The target is sheep antileukoproteinase, a protease inhibitor of mucosal secretions. Its site consists mostly of loops, with short stretches of strand and helix, and mixes hydrophobic and polar side chains.

Target sequence: AENEALKAGACPPRKSAQCFGNEKPRCSSDWQCPHKKKCCLDTCGTECLDPVNITNPVKKKPGTCPVIHGQCLMLKPLNHCETDDQCIGALKCCKAMCGKVCLSPVKA

Starting minibinder, 77 residues long: SDLEEAVEYLIRRVGDPELAYRFEAALISGESPEEIASIIRELARKGNMSPEEILEIFKDYLLPEGIEMLREALEAN

A model of the two together, with the target as the first chain:
């Protein structure tokens, strides 16, 4: 599989050592997590958490974002990504109607 | 965010995080009501729910006009 550290930052330190009950995996990769969140080990499995220590430079991927037509049905905009690094493979982080989302690039 | 909590609930009901996040992505990108309705039907099927139940989960996070457009698209069949 791809190197999945494509989302910027690192997982925050775990807070608790005690797990009550069954494991609750919320994710198996950063890309199953919304926005900038990373898939991190938690006390009872994995969980999508906000990253810390964002020091890596952000690189843009080749190509350009497609032209988006449509309308926003949401009350508030929401971003799945902030940078191309947070999108799997060749996908780019593009502005759309209700926020940013990973889309296939069009020709440069 | 409030929408994030709704998506988490949907994931627990349906058991398919990728499909739930695809629904969220369709909303963010501004896909047509027909395309979003198609995703809602797939979610309903996988979760053994009605499409109306899925709309109810998100009613407070979408514009009232948006809910009506989705309802109309779901009823188009």
């Amino acid at each position: 599989a791809e190197n999945e550290a494509l989302k910027a930052g690192a997982c925050p330190p775990r807070k608790s050592a005690q797990c009550f009950g069954n494991e609750k995996p919320r994710c198996s990769s950063d890309w199953q997590c919304p926005h900038k969140k990373k898939c991190c080990l938690d006390t009872c499995g994995t969980e999508c958490l906000d990253p810390v220590n964002i020091t890596n430079p952000v690189k843009k991927k080749p190509g350009t974002c497609p032209v988006i037509h449509g309308q926003c049905l949401m009350l508030k905009p929401l971003n799945h990504c902030e940078t191309d690094d947070q999108c799997i493979g060749a996908l780019k982080c593009c502005k759309a109607m209700c926020g940013k989302v990973c889309l296939s690039p069009v020709k440069a | 965010s409030d929408l994030e909590e709704a998506v988490e609930y949907l994931i627990r009901r349906v058991g398919d995080p990728e499909l739930a996040y695809r629904f969220e992505a369709a909303l963010i990108s501004g896909e047509s009501p027909e395309e979003i309705a198609s995703i809602i039907r797939e979610l309903a099927r996988k979760g053994n729910m009605s499409p109306e139940e899925i709309l109810e989960i998100f009613k407070d996070y979408l514009l009232p006009e948006g809910i009506e457009m989705l309802r109309e698209a779901l009823e188009a069949n």

All structures here are computed rather than measured, so read every effect on binding as a prediction.

What happens when the binder takes Leu3Phe and Val7Arg in helix 1 and Ser29Leu in helix 2? Leu3 rests on target Met74 and Leu78, Val7 has no lasting contact, and Ser29 grazes target Ile68, Ala96, Met97 and Val101. The step is predicted to be advantageous, and all three substitutions enter the running best. Phe3 keeps the same partners, Arg7 finds no steady one, and Leu29 lies against target Val101 and Leu103. Leucine plausibly suits this hydrophobic strand better than serine, though its share cannot be isolated.

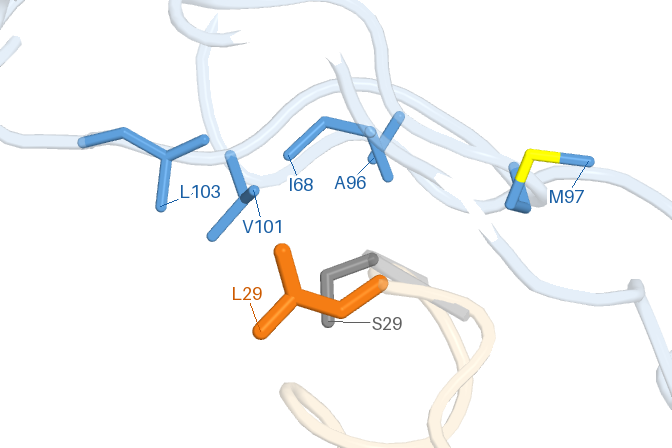
Ser29Leu, with the old side chain gray, the new one orange, and target Ile68, Ala96, Met97, Val101 and Leu103 blue. In every panel, a dashed line is a polar contact in that particular model; the text follows the consensus of the predictions, so the two can differ.

How do Phe3Leu and the loop substitutions Gly30Ser and Leu62Tyr fare? Phe3 touches target Met74 and Leu78, Gly30 shares a backbone hydrogen bond with target Gln71, and Leu62 meets target Met74. This variant is predicted to bind more weakly and is set aside. The binder shifts, all three positions loosen their contacts, and its Glu24 leaves target Leu78 and His80. The loops may accommodate larger residues poorly, or the smaller Leu3 may contribute.

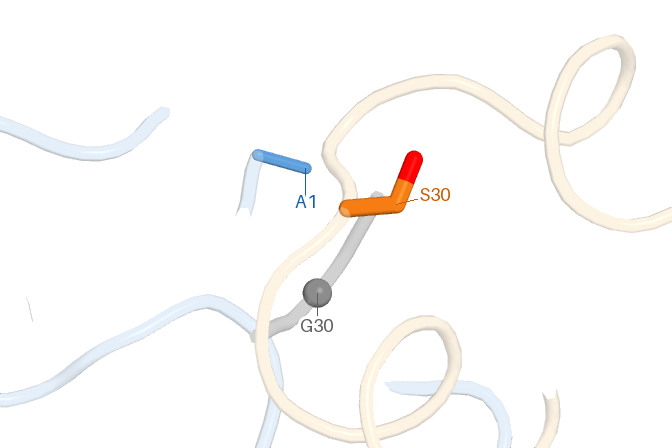
Gly30Ser near target Ala1, with the old binder overlaid on the new pose.

Does Met49Ile matter, in a loop where methionine has no stable target contact? It is predicted to be tolerated, with about the same binding, and the running best keeps Met49. Isoleucine is equally unengaged, which probably explains this, although binder Met69 loses touch with target Gln71.

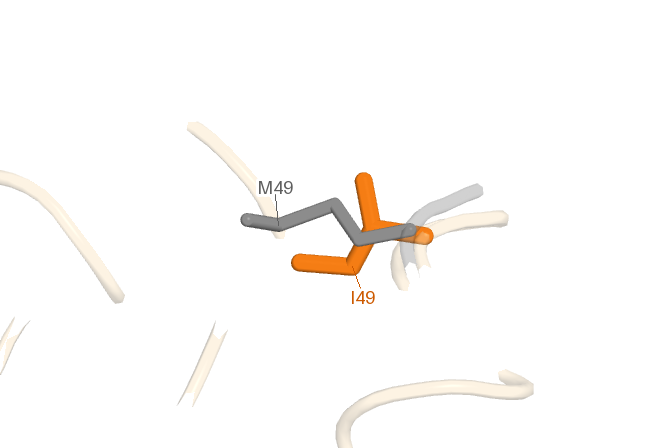
Met49Ile, with no target residue near enough to draw.

What follows from Tyr21Thr and Leu27Asn in helix 2, plus Tyr61Ile in a loop? Tyr21 leans on target His80, Leu27 on target Met74, and Tyr61 bonds backbone to backbone with target Leu75. The combination is predicted to be severely damaging and is dropped. No reliable bound arrangement emerges, so new contacts cannot be read. Smaller, polar residues may strip helix 2 of useful packing surface.

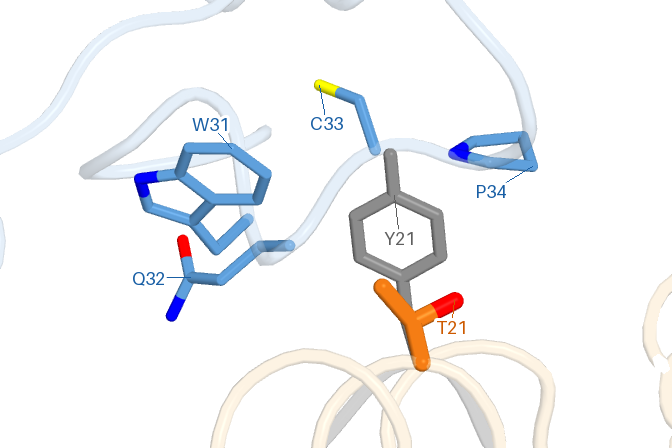
Tyr21Thr with target Trp31, Gln32, Cys33 and Pro34, the old binder overlaid on the new pose.

What about Glu4Met in helix 1 with Ala25Met in helix 2? Glu4 has no steady partner, and Ala25 only brushes target His80. Tighter binding is predicted, and both methionines join the running best. Met4 skims target Ser28 and Gln32, while Met25 reaches target Val101. Extra hydrophobic cover on the strand is a likely reason, but either substitution could be responsible.

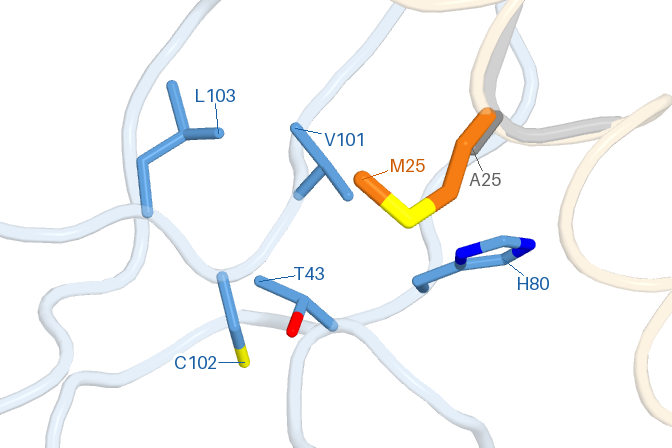
Ala25Met with target His80, Val101 and Leu103, the old binder overlaid on the new pose.

How does the binder respond to Arg7Trp with Leu62Tyr? Arg7 now grazes target Ser28 and His80, and Leu62 sits against target Met74. The pair is predicted to bind far more weakly, so neither stays. Trp7 has no lasting contact and Tyr62 still meets target Met74, but the binder shifts and its Glu24 slips off target Leu78. Both steps containing Tyr62 move the binder, hinting that the ring fits badly, though it is never tested alone.

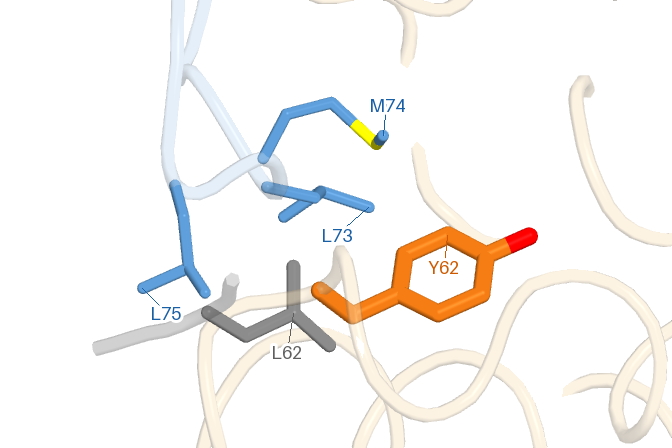
Leu62Tyr beside target Leu73, Met74 and Leu75.

What does Ile28Gln do in helix 2? Ile28 nestles among target Leu78, His80, Gly99 and Val101, with backbone hydrogen bonds to target Met97 and Cys98. The substitution is predicted to be damaging, and isoleucine remains. Gln28 preserves those bonds and adds others to target His80 and the Leu78 backbone, but no longer packs against Leu78 or Gly99. The new bonds apparently fail to repay lost packing and the cost of burying an amide.

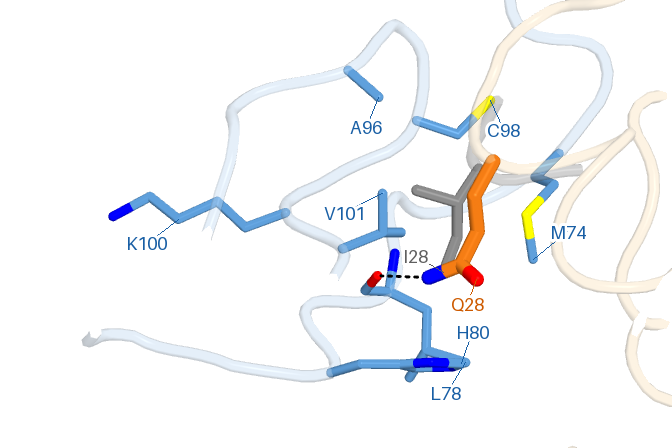
Ile28Gln among target Met74, Leu78, His80, Cys98 and Val101.

Where do Tyr21Glu and the loop substitution Leu63Lys lead? Tyr21 contacts target Cys44, Gly45 and His80, hydrogen bonding to the histidine. Leu63 lies along target Leu73, Met74 and Leu75. The prediction is weaker binding, leaving the running best unchanged. Lys63 retains its neighbors and adds a bond to the backbone of target Cys72, whereas Glu21 scarcely reaches target His80. The missing aromatic ring seems the likelier cause, although lysine's charge may also be unwelcome.

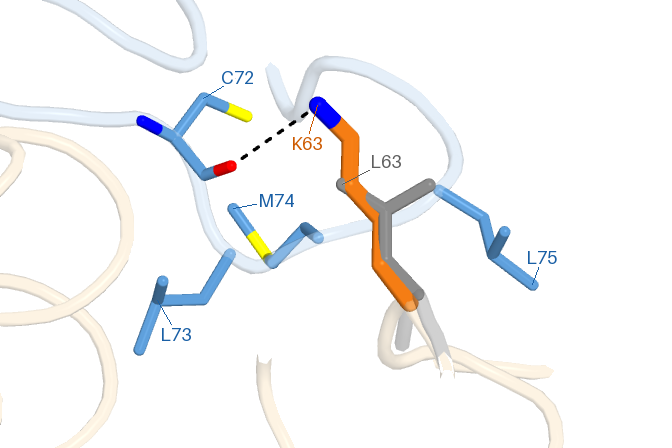
Leu63Lys along target Cys72, Leu73, Met74 and Leu75.

What comes of Glu24Leu and Ile28His in helix 2, with Gly66Tyr in helix 5? Glu24 touches target Leu78 and hydrogen bonds to target His80, Ile28 fills the adjoining niche, and Gly66 brushes target Leu73. This step is predicted to be highly damaging and is discarded. The binder cannot be placed with confidence, so contacts offer no explanation. A lost hydrogen bond and crowding by the new rings are both possible.

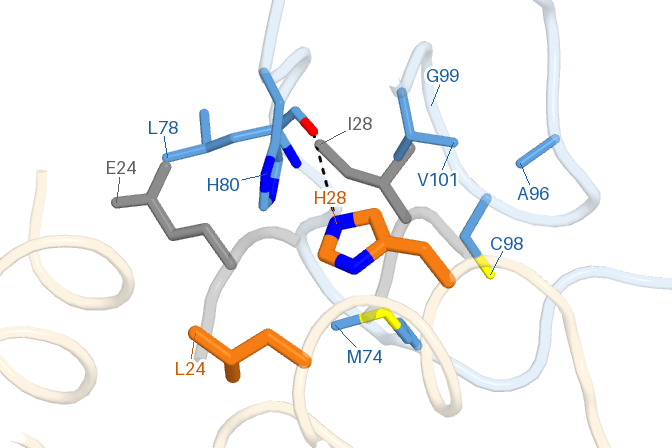
Ile28His and Glu24Leu near target Met74, Leu78, His80 and Val101.

How does Ile28Leu compare, given isoleucine's seat among target Leu78, His80, Gly99 and Val101? It is predicted to be probably damaging, and Ile28 stays. Leu28 keeps the backbone bonds and trades target Gly99 for Met74 and Cys98, while binder Glu24 loses target Leu78. Since glutamine also falls short, the niche may prefer isoleucine's branching as well as its hydrophobicity.

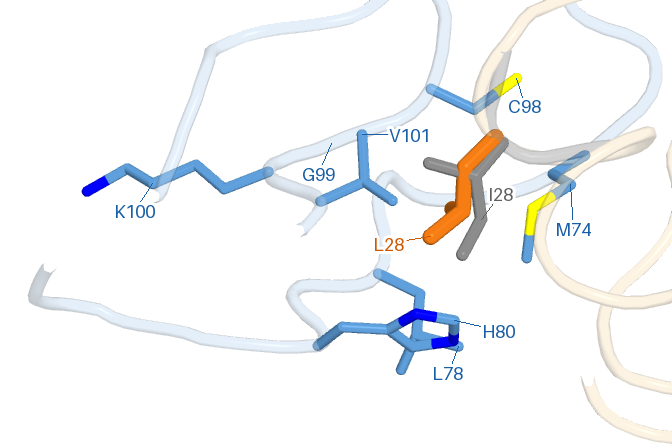
Ile28Leu among target Met74, Leu78, His80, Cys98, Gly99 and Val101.

What is the effect of Glu8Arg, a charge reversal in helix 1 where glutamate currently has no stable partner? The variant is predicted to bind more tightly and becomes the running best. Arg8 lies against target Arg26. Both are positive, so any local benefit presumably comes from packing, which arginine's long chain and flat tip allow.

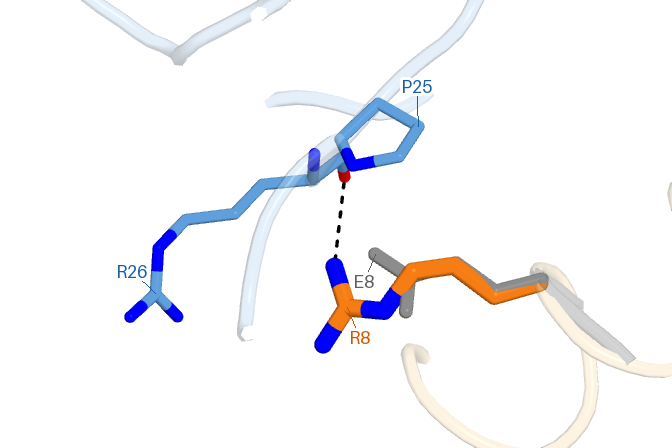
Glu8Arg beside target Pro25 and Arg26, the old binder overlaid on the new pose.

Does Val14Ala matter, at a helix 1 position with no lasting target contact? It is predicted to be damaging, so valine is retained. Ala14 has no steady partner either, yet the binder shifts, bringing its Arg7 near the like charge of target Arg14. Valine may support the binder's own fold, an effect these contacts cannot establish.

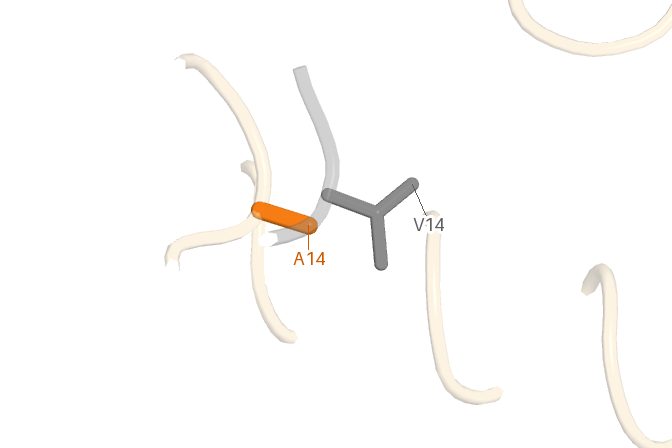
Val14Ala, with no target residue near enough to draw.

How do Phe3Ile and Arg7Leu fare together? Phe3 rests on target Leu78, while Arg7 now lies against target Trp31 and Gln32 and hydrogen bonds to their backbones. Much weaker binding is predicted, and neither is kept. Ile3 still touches target Leu78, but Leu7 disengages, and binder Tyr21 and Ile28 lose some packing. Leucine's side chain cannot donate hydrogen bonds, which may explain part of the decline.

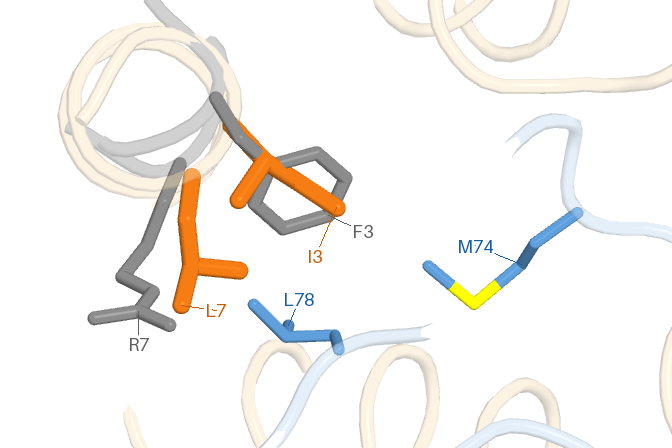
Arg7Leu and Phe3Ile with target Met74 and Leu78, the old binder overlaid on the new pose.

What results from Met4Glu and Arg7Ile, with Glu75Arg in helix 5? Met4 touches target Pro34, Arg7 holds target Trp31 and Gln32, and Glu75 has no steady partner. The trio is predicted to be damaging, and the running best stands. Glu4 merely grazes target Leu78 and His80, and neither Ile7 nor Arg75 engages. Losing the arginine's bonds is again a plausible cause, alongside the lost methionine contact.

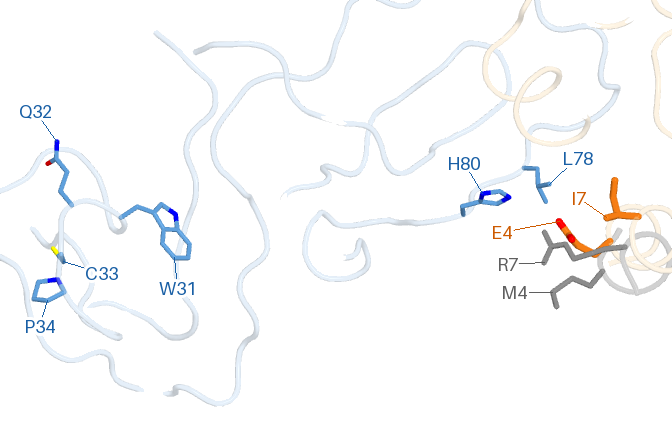
Arg7Ile and Met4Glu with target Trp31, Gln32, Pro34, Leu78 and His80.

The best design overall carries Leu3Phe, Glu4Met, Val7Arg, Glu8Arg, Ala25Met and Ser29Leu. It is predicted to bind far more tightly than the start, with moderate confidence in the modeled interface.

Its sequence: SDFMEARRYLIRRVGDPELAYRFEMALILGESPEEIASIIRELARKGNMSPEEILEIFKDYLLPEGIEMLREALEAN

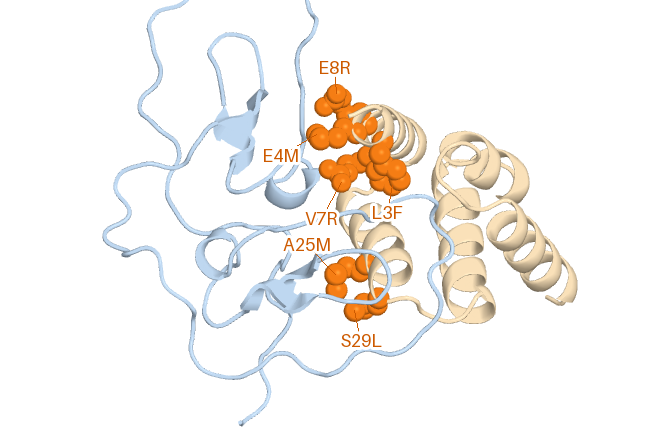
The whole final complex, with the target pale blue, the binder pale orange and side chains that differ from the start as orange spheres.

Against this target, the predictions favor a largely hydrophobic face on binder helix 2: Ile28 among target Leu78, His80 and Val101, Met25 and Leu29 on the target strand, and Leu27 on target Met74, with aromatic Tyr21 and hydrogen-bonding Glu24 at target His80. They also favor binder Leu62 and Leu63 along target Leu73 to Leu75, supported by backbone bonds. Helix 1 does best with nonpolar Phe3 and Met4, Arg7 bonding to target Trp31 and Gln32, and Arg8 against target Arg26, the only gain isolated by a single substitution. The predictions discourage replacing Ile28 or shrinking Val14 and, less certainly because other substitutions accompany them, removing Tyr21 or Arg7 or placing tyrosine at binder position 62.